User: The target is a SET domain-containing protein, and the binder is a nanobody.

Target sequence: MLLVKTYLAPSMIEGIGVFAGQDIQNGTVTWKFSPGFDLSFSKEEVKAMPPLLQGFMKKYSVLSMVSGKYVLCSDDARFTNHSASPNLESVIVKGDAEKIARANRDIRKGEELTIDYRKIDKADAVSDKEYLKE

Starting nanobody: QVQLQESGGGLVQPGGSLRLSCAASGSAANAETMGWYRQDPGKGRELVALIHKSGFTNYAGSVKGRFTISRDNAKNTVYLEMSSLKPEDTAVYYCNAFLQLRFGEFEQFWGQGTQVTVSS

A model of the two together, with the target as the first chain:
């Protein structure tokens, strides 16, 4: 779940984005997988879903590099946009099933929060899609 | 039903100034975020500036330092002060209201657009 104040708004990058609702200091943990709140599905569980729901999972879930499971954020974190020069970084924490996100610099109120999808999503890590390079 | 009413567009010389206004009514008056988009002929709409009801602002790089967005929450009105206008700023400007509902759902409201033309 998100651990900082945020709001949704139209994005200068794409569609809807997540914006800082407070000043965020460098190194602040902004997102952590919360058992009982966020969702995690095995590849087998996703394959057993109806086709419409499989389409939803493809669009809105992250294929975790740590667990190999599809992670679905239950809050606004799922609207976090990609940047090749992000203000959030993903970090492996020993003993955790999922990476955390933390600020990689000081972030002012009203800045859009961004992360490099190539470092959090296994499918995007191997993708040749143009928007991932920016 | 029109819930956003824009005004203040027109023809201005390069280096000139204009002030756009957008009055929100109905459900659009409850929007947390309002802003301005612009559209060149044959292109998609480009986000220009945003303002949250708490006063937080965001600007496109092309207008930062020249444009100022402001908001009067009591009047449900957003303004765009445009200065040092360039021919590249010529576009139809659309007011937008963004209302976050629940569970990551949202609704957007659009004005009808106001023409800004920067020409000598």
């Amino acid at each position: 779940m998100l651990l900082v104040k945020t709001y949704l708004a139209p994005s200068m990058i794409e569609g809807i984005g997540v914006f800082a609702g407070q000043d965020i200091q460098n190194g602040t943990v902004t997102w952590k997988f919360s058992p009982g709140f966020d969702l995690s599905f095995s590849k087998e569980e996703v394959k057993a879903m109806p086709p419409l729901l499989q389409g939803f999972m493809k669009k809105y879930s992250v294929l975790s590099m740590v667990s190999g499971k599809y992670v679905l954020c239950s809050d606004d974190a799922r609207f976090t946009n990609h940047s090749a020069s992000p203000n959030l970084e993903s970090v492996i924490v020993k003993g955790d099933a999922e990476k955390i996100a933390r600020a990689n610099r000081d972030i002012r109120k009203g800045e859009e929060l961004t992360i490099d999808y190539r470092k959090i999503d296994k499918a995007d890590a191997v993708s040749d899609k143009e928007y991932l390079k920016e | 039903q029109v819930q956003l009413q824009e005004s203040g567009g027109g023809l201005v010389q390069p280096g000139g100034s204009l002030r756009l206004s957008c009055a929100a009514s109905g459900s659009a008056a409850n929007a947390e975020t309002m802003g301005w988009y612009r559209q060149d002929p044959g292109k998609g709409r480009e986000l220009v500036a945003l303002i949250h009801k708490s006063g937080f602002t965001n600007y496109a790089g092309s207008v930062k330092g020249r444009f100022t967005i402001s908001r009067d929450n009591a009047k449900n009105t957003v303004y765009l002060e445009m200065s040092s206008l360039k021919p590249e700023d010529t576009a139809v400007y659309y007011c937008n209201a963004f209302l976050q509902l629940r569970f990551g759902e949202f609704e957007q409201f659009w004005g009808q657009g106001t023409q800004v033309t920067v020409s000598s």

How does the starting design sit?

Expert: The structures and binding effects here are computed rather than measured, and may be mistaken. Numbering runs sequentially along each chain.

The binder's F98, in CDR3, lies across target L8, A9, P10 and I16. Around it, binder T33 meets target A9, binder L47 and L50 meet target P10, and binder F106 rests on target I16. Binder Q100 touches target L8 and hydrogen-bonds to D76. In CDR2, H52 and F56 share target Y7, with F56 also reaching target G21, K109 and G110, while N58 hydrogen-bonds to that glycine's backbone.

User: What happens to affinity when N58→T + F103→I is introduced into the binder?

Expert: Predicted affinity falls sharply. The mutant has no reliable pose, so any reason is an inference. Threonine may be too short for N58's hydrogen bond to target G110. Binder F103 has no steady contact to lose, but its replacement could still matter.

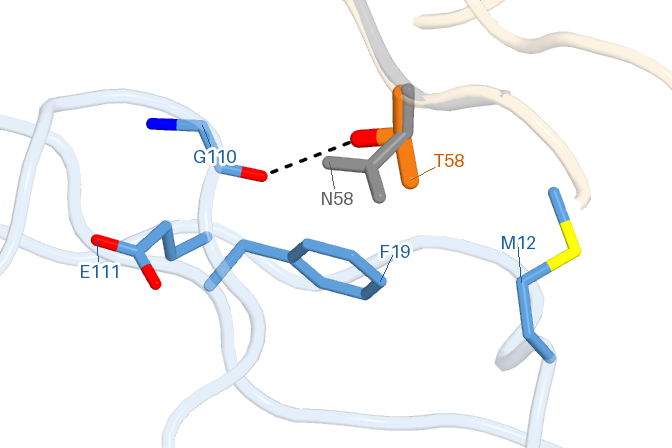
N58→T beside target M12, F19, G110 and E111, with the old side chain gray, the new one orange and target residues blue. Only one of the repeated predictions is pictured each time, with dashes for its possible hydrogen bonds; the discussion ignores those that don't recur across predictions.

User: True or false: T33→G + F98→W + G104→R strengthens binding.

Expert: False; modelled binding gets far weaker, and the placement is uncertain. Glycine removes the side chain touching target A9, tryptophan may crowd the L8–P10 stretch, and arginine adds bulk where binder G104 grazes target D76 and F79. Any of these could contribute.

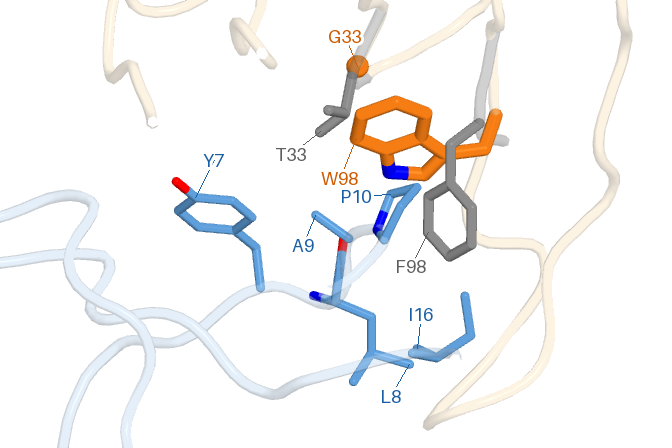
F98→W and T33→G, overlaid on the earlier pose, with target Y7–P10 and I16.

User: Quick question: does T33→Y + N96→F make it bind better?

Expert: No, it is predicted to bind much worse, with no convincing docking. Binder T33 sits against target A9 and binder N96 skims target P10, so two large rings may not fit.

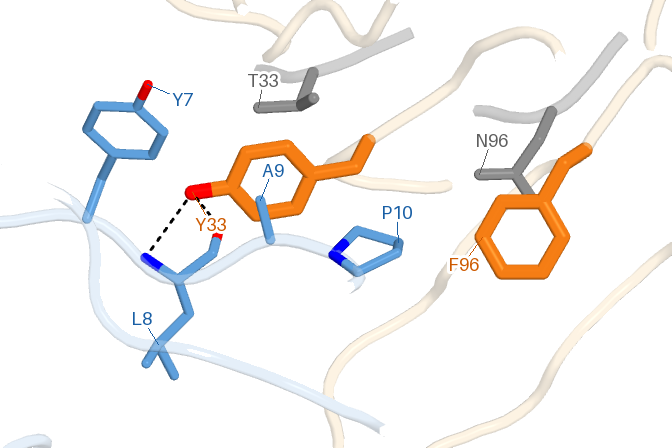
T33→Y and N96→F near target Y7–P10.

User: Is F56→N + G104→R harmful or helpful?

Expert: Very harmful, the prediction suggests. The new contacts are unresolved, but small, polar asparagine probably cannot replace a ring spanning target Y7, G21, K109 and G110. The arginine may also be responsible.

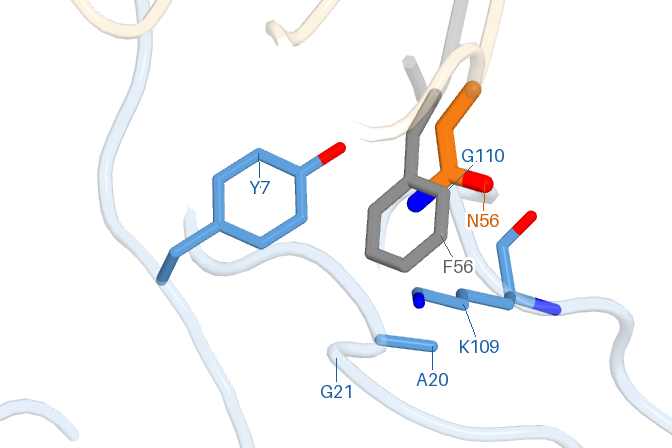
F56→N with target Y7, G21, K109 and G110.

User: Assess whether N58→L + G104→S + F106→K damages binding.

Expert: It does; computed binding suffers badly, and no dependable pose emerges. Leucine's side chain cannot hydrogen-bond to target G110, and lysine replaces the ring on hydrophobic target I16 with a charge. Serine's effect cannot be separated from theirs.

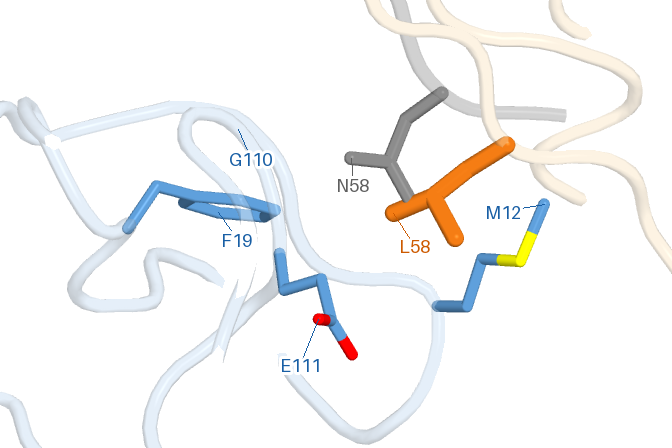
N58→L near target M12, F19 and G110.

User: Determine whether binding rises after T57→H + F98→I.

Expert: No, it is expected to fall steeply. Binder T57 only brushes target G110, so losing F98's broad contact with target L8–P10 and I16 seems the likelier cause, though the mutant cannot be placed with confidence.

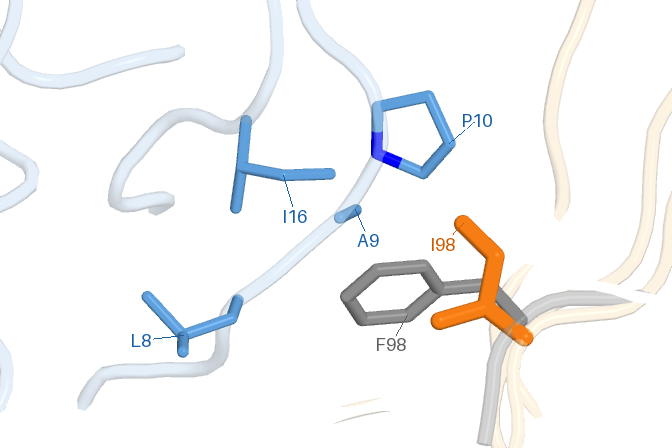
F98→I, overlaid on the earlier pose, with target L8–P10 and I16.

User: What happens to affinity with L50→Y + Q100→N?

Expert: Predicted affinity holds steady. Binder position 50 trades target P10 for M12 and F19. The shorter N100 loses the hydrogen bond to target D76 but stays against L8 and bonds to its backbone. These exchanges may balance out, and the starting design remains the incumbent.

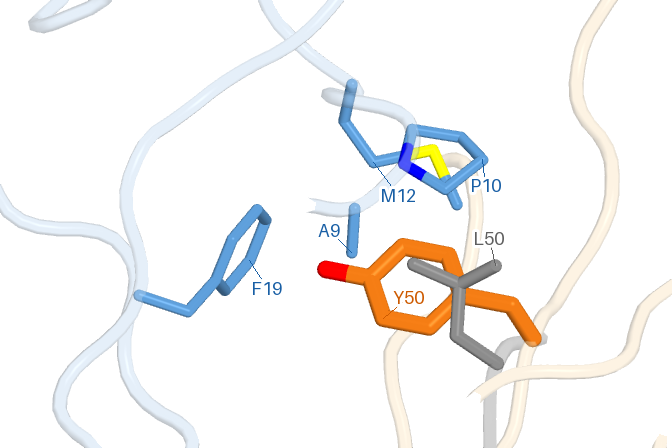
L50→Y among target A9, P10, M12 and F19.

User: True or false: N96→A + F98→Y + F106→L strengthens binding.

Expert: False; predicted binding weakens greatly, leaving no trustworthy pose. Tyrosine's hydroxyl may suit the nonpolar surface under binder F98 poorly, while leucine could cover target I16 less well. Binder N96 has only a glancing contact with target P10 to lose.

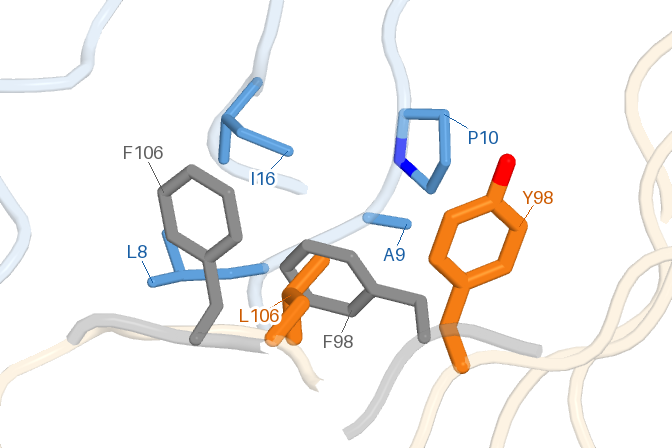
F98→Y and F106→L with target L8–P10 and I16.

User: Does G104→S + F106→Y make it bind better?

Expert: Yes, modelled binding goes up. Where glycine hardly reaches the target, S104 hydrogen-bonds to target D76 and R78 and rests against F79. Binder Y106 keeps the ring contact with target I16, and binder F103 picks up target F37. A small hydroxyl group plausibly suits those charged neighbours, although neither substitution is tested alone. This mutant becomes the incumbent.

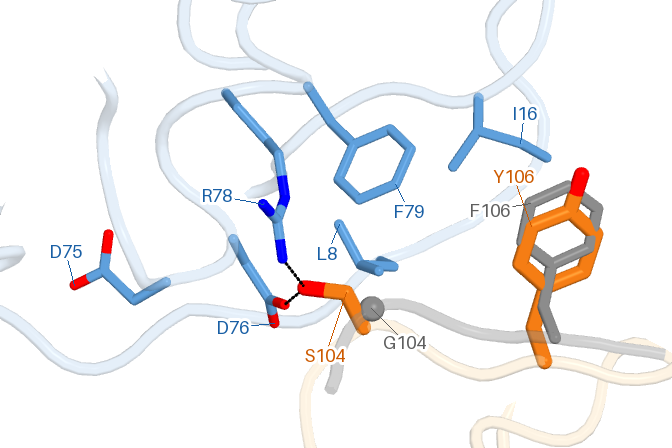
G104→S and F106→Y with target I16, D76, R78 and F79.

User: Is F98→P + F103→T harmful or helpful?

Expert: Severely harmful, by prediction, and the binding geometry is unclear. Proline removes the ring over target L8–P10 and may distort CDR3. Threonine replaces another ring, which in the incumbent touches target F37, S74 and D75.

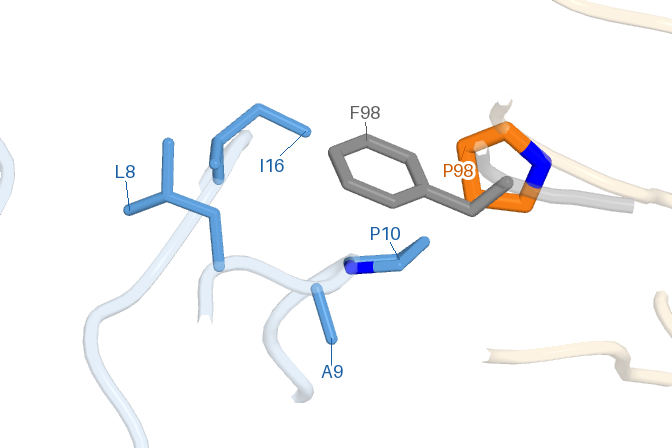
F98→P, overlaid on the earlier pose, with target L8–P10 and I16.

User: Assess whether F56→M + F103→P damages binding.

Expert: It doesn't; computed binding is stable. Methionine preserves the incumbent's packing against target K109 and G110. Proline gives up target F37, S74 and D75 and merely grazes D76, while binder S104 loses its bond to target R78. The contacts don't explain why those losses cost so little. The incumbent stays.

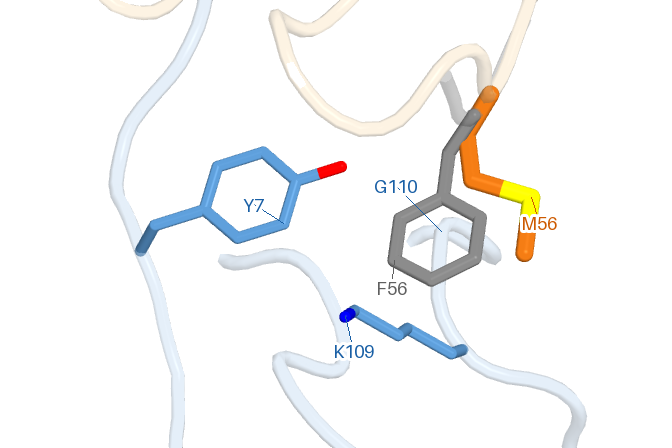
F56→M beside target Y7, K109 and G110.

User: Determine whether binding rises after L50→M + F56→I.

Expert: Yes, predicted binding rises. Binder M50 keeps target P10 and adds A9 and F19, perhaps because its flexible chain follows this hydrophobic surface better. Binder I56 holds target K109 and G110 as phenylalanine does, although binder F103 leaves target F37 and D75. Both substitutions carry forward.

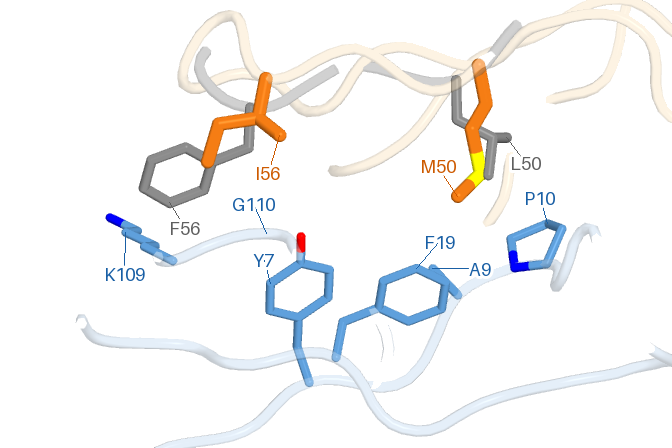
L50→M and F56→I with target A9, P10, F19, K109 and G110.

User: What happens to affinity with F98→Y + Y106→Q?

Expert: Modelled affinity drops heavily, with no settled arrangement. Tyrosine again may bring an unwelcome hydroxyl to target L8–P10, and polar glutamine is probably a poor replacement for the ring on target I16.

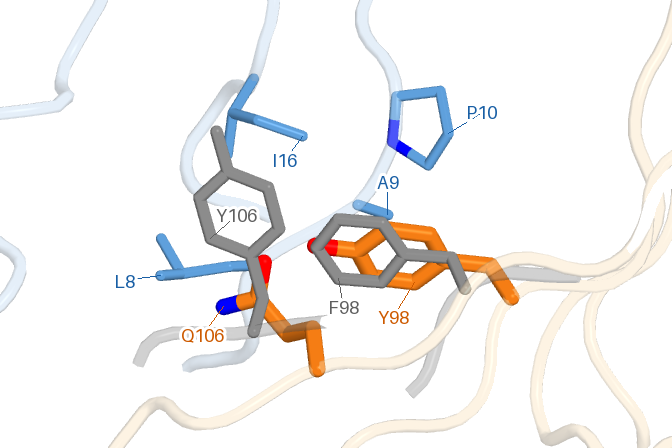
F98→Y and Y106→Q near target L8–P10 and I16.

User: True or false: T33→S + I56→S strengthens binding.

Expert: False; binding is predicted to weaken. Without threonine's methyl group, S33 only skims target Y7 and A9. S56 still touches target G110 but swaps packing against K109 for a bond to its backbone. Binder M50 loses target F19. Lost nonpolar contact may outweigh the new contacts made by binder H52, N58 and F103.

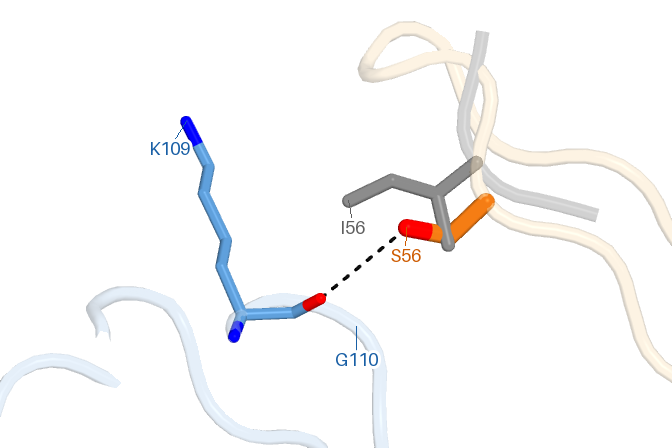
I56→S beside target K109 and G110.

User: Does N58→T + F98→L make it bind better?

Expert: No, computed binding is far worse, and the pose is doubtful. In the incumbent, N58 only brushes target M12, F19 and G110. Suspicion therefore falls more on leucine, which lacks F98's flat face for target L8–P10 and I16.

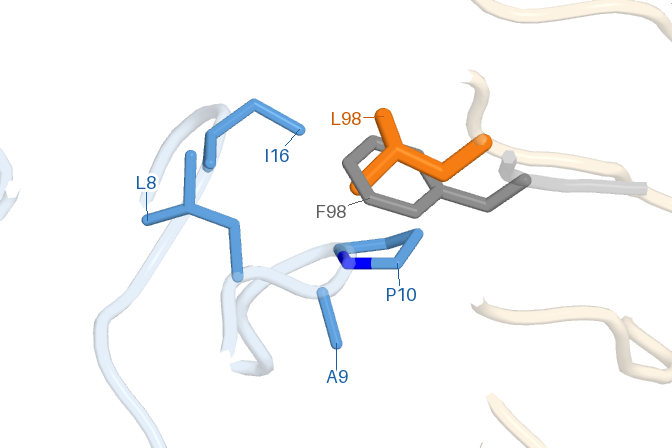
F98→L with target L8–P10 and I16.

User: Is E32→D + N58→H + Q108→M harmful or helpful?

Expert: Helpful, according to the prediction. H58 turns faint contacts into packing against target F19 and a hydrogen bond to G110's backbone, a double role that plausibly suits a polar ring. M108 lies against target P10, whereas glutamine scarcely reaches target I16. Binder position 32 has no steady contact either way, and binder S104 gains a bond to target D76's backbone while leaving F79. All three substitutions are kept, with their individual shares unknown.

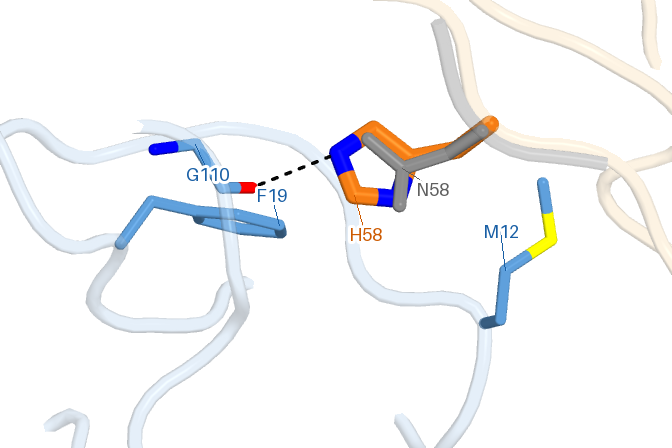
N58→H with target M12, F19 and G110.

User: Which design comes out best overall?

Expert: That last mutant, which is predicted to bind far better than the start, though its modelled interface is only moderately certain. It carries E32→D + L50→M + F56→I + N58→H + G104→S + F106→Y + Q108→M.

Final nanobody: QVQLQESGGGLVQPGGSLRLSCAASGSAANADTMGWYRQDPGKGRELVAMIHKSGITHYAGSVKGRFTISRDNAKNTVYLEMSSLKPEDTAVYYCNAFLQLRFSEYEMFWGQGTQVTVSS

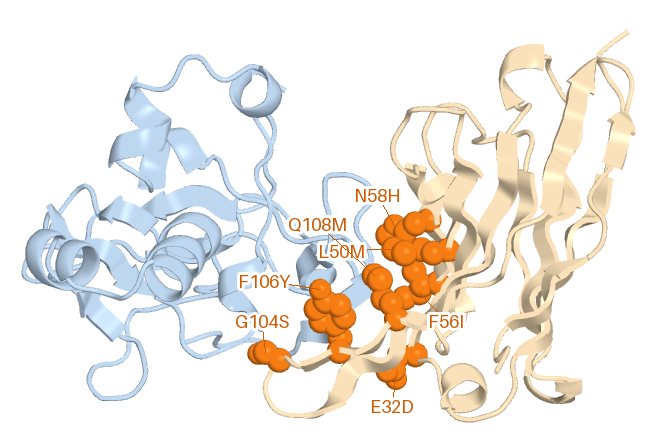
The final complex, with the target pale blue, the binder pale orange and side chains that differ from the start as orange spheres.

User: What does this target want from a binder?

Expert: The predictions favor nonpolar cover over target L8–P10, I16 and F19, with hydrogen bonds to D76 and G110. Every mutant combines substitutions, so preferences at single positions are inferences.

On the binder, they favor phenylalanine at 98, supported by T33, L47, H52, methionines at 50 and 108, and an aromatic ring at 106. Position 56 seems to need a hydrophobic side chain against target K109 and G110, but not necessarily a ring. For polar contacts, they favor histidine at 58 facing target G110, and an amide at 100 and serine at 104 near target D76.

They argue most strongly against replacing binder F98: every mutant with tryptophan, tyrosine, isoleucine, leucine or proline there fares far worse. More tentatively, they disfavor shrinking or greatly enlarging T33, small polar residues at 56, threonine or leucine at 58, arginine at 104, and nonaromatic residues at 106.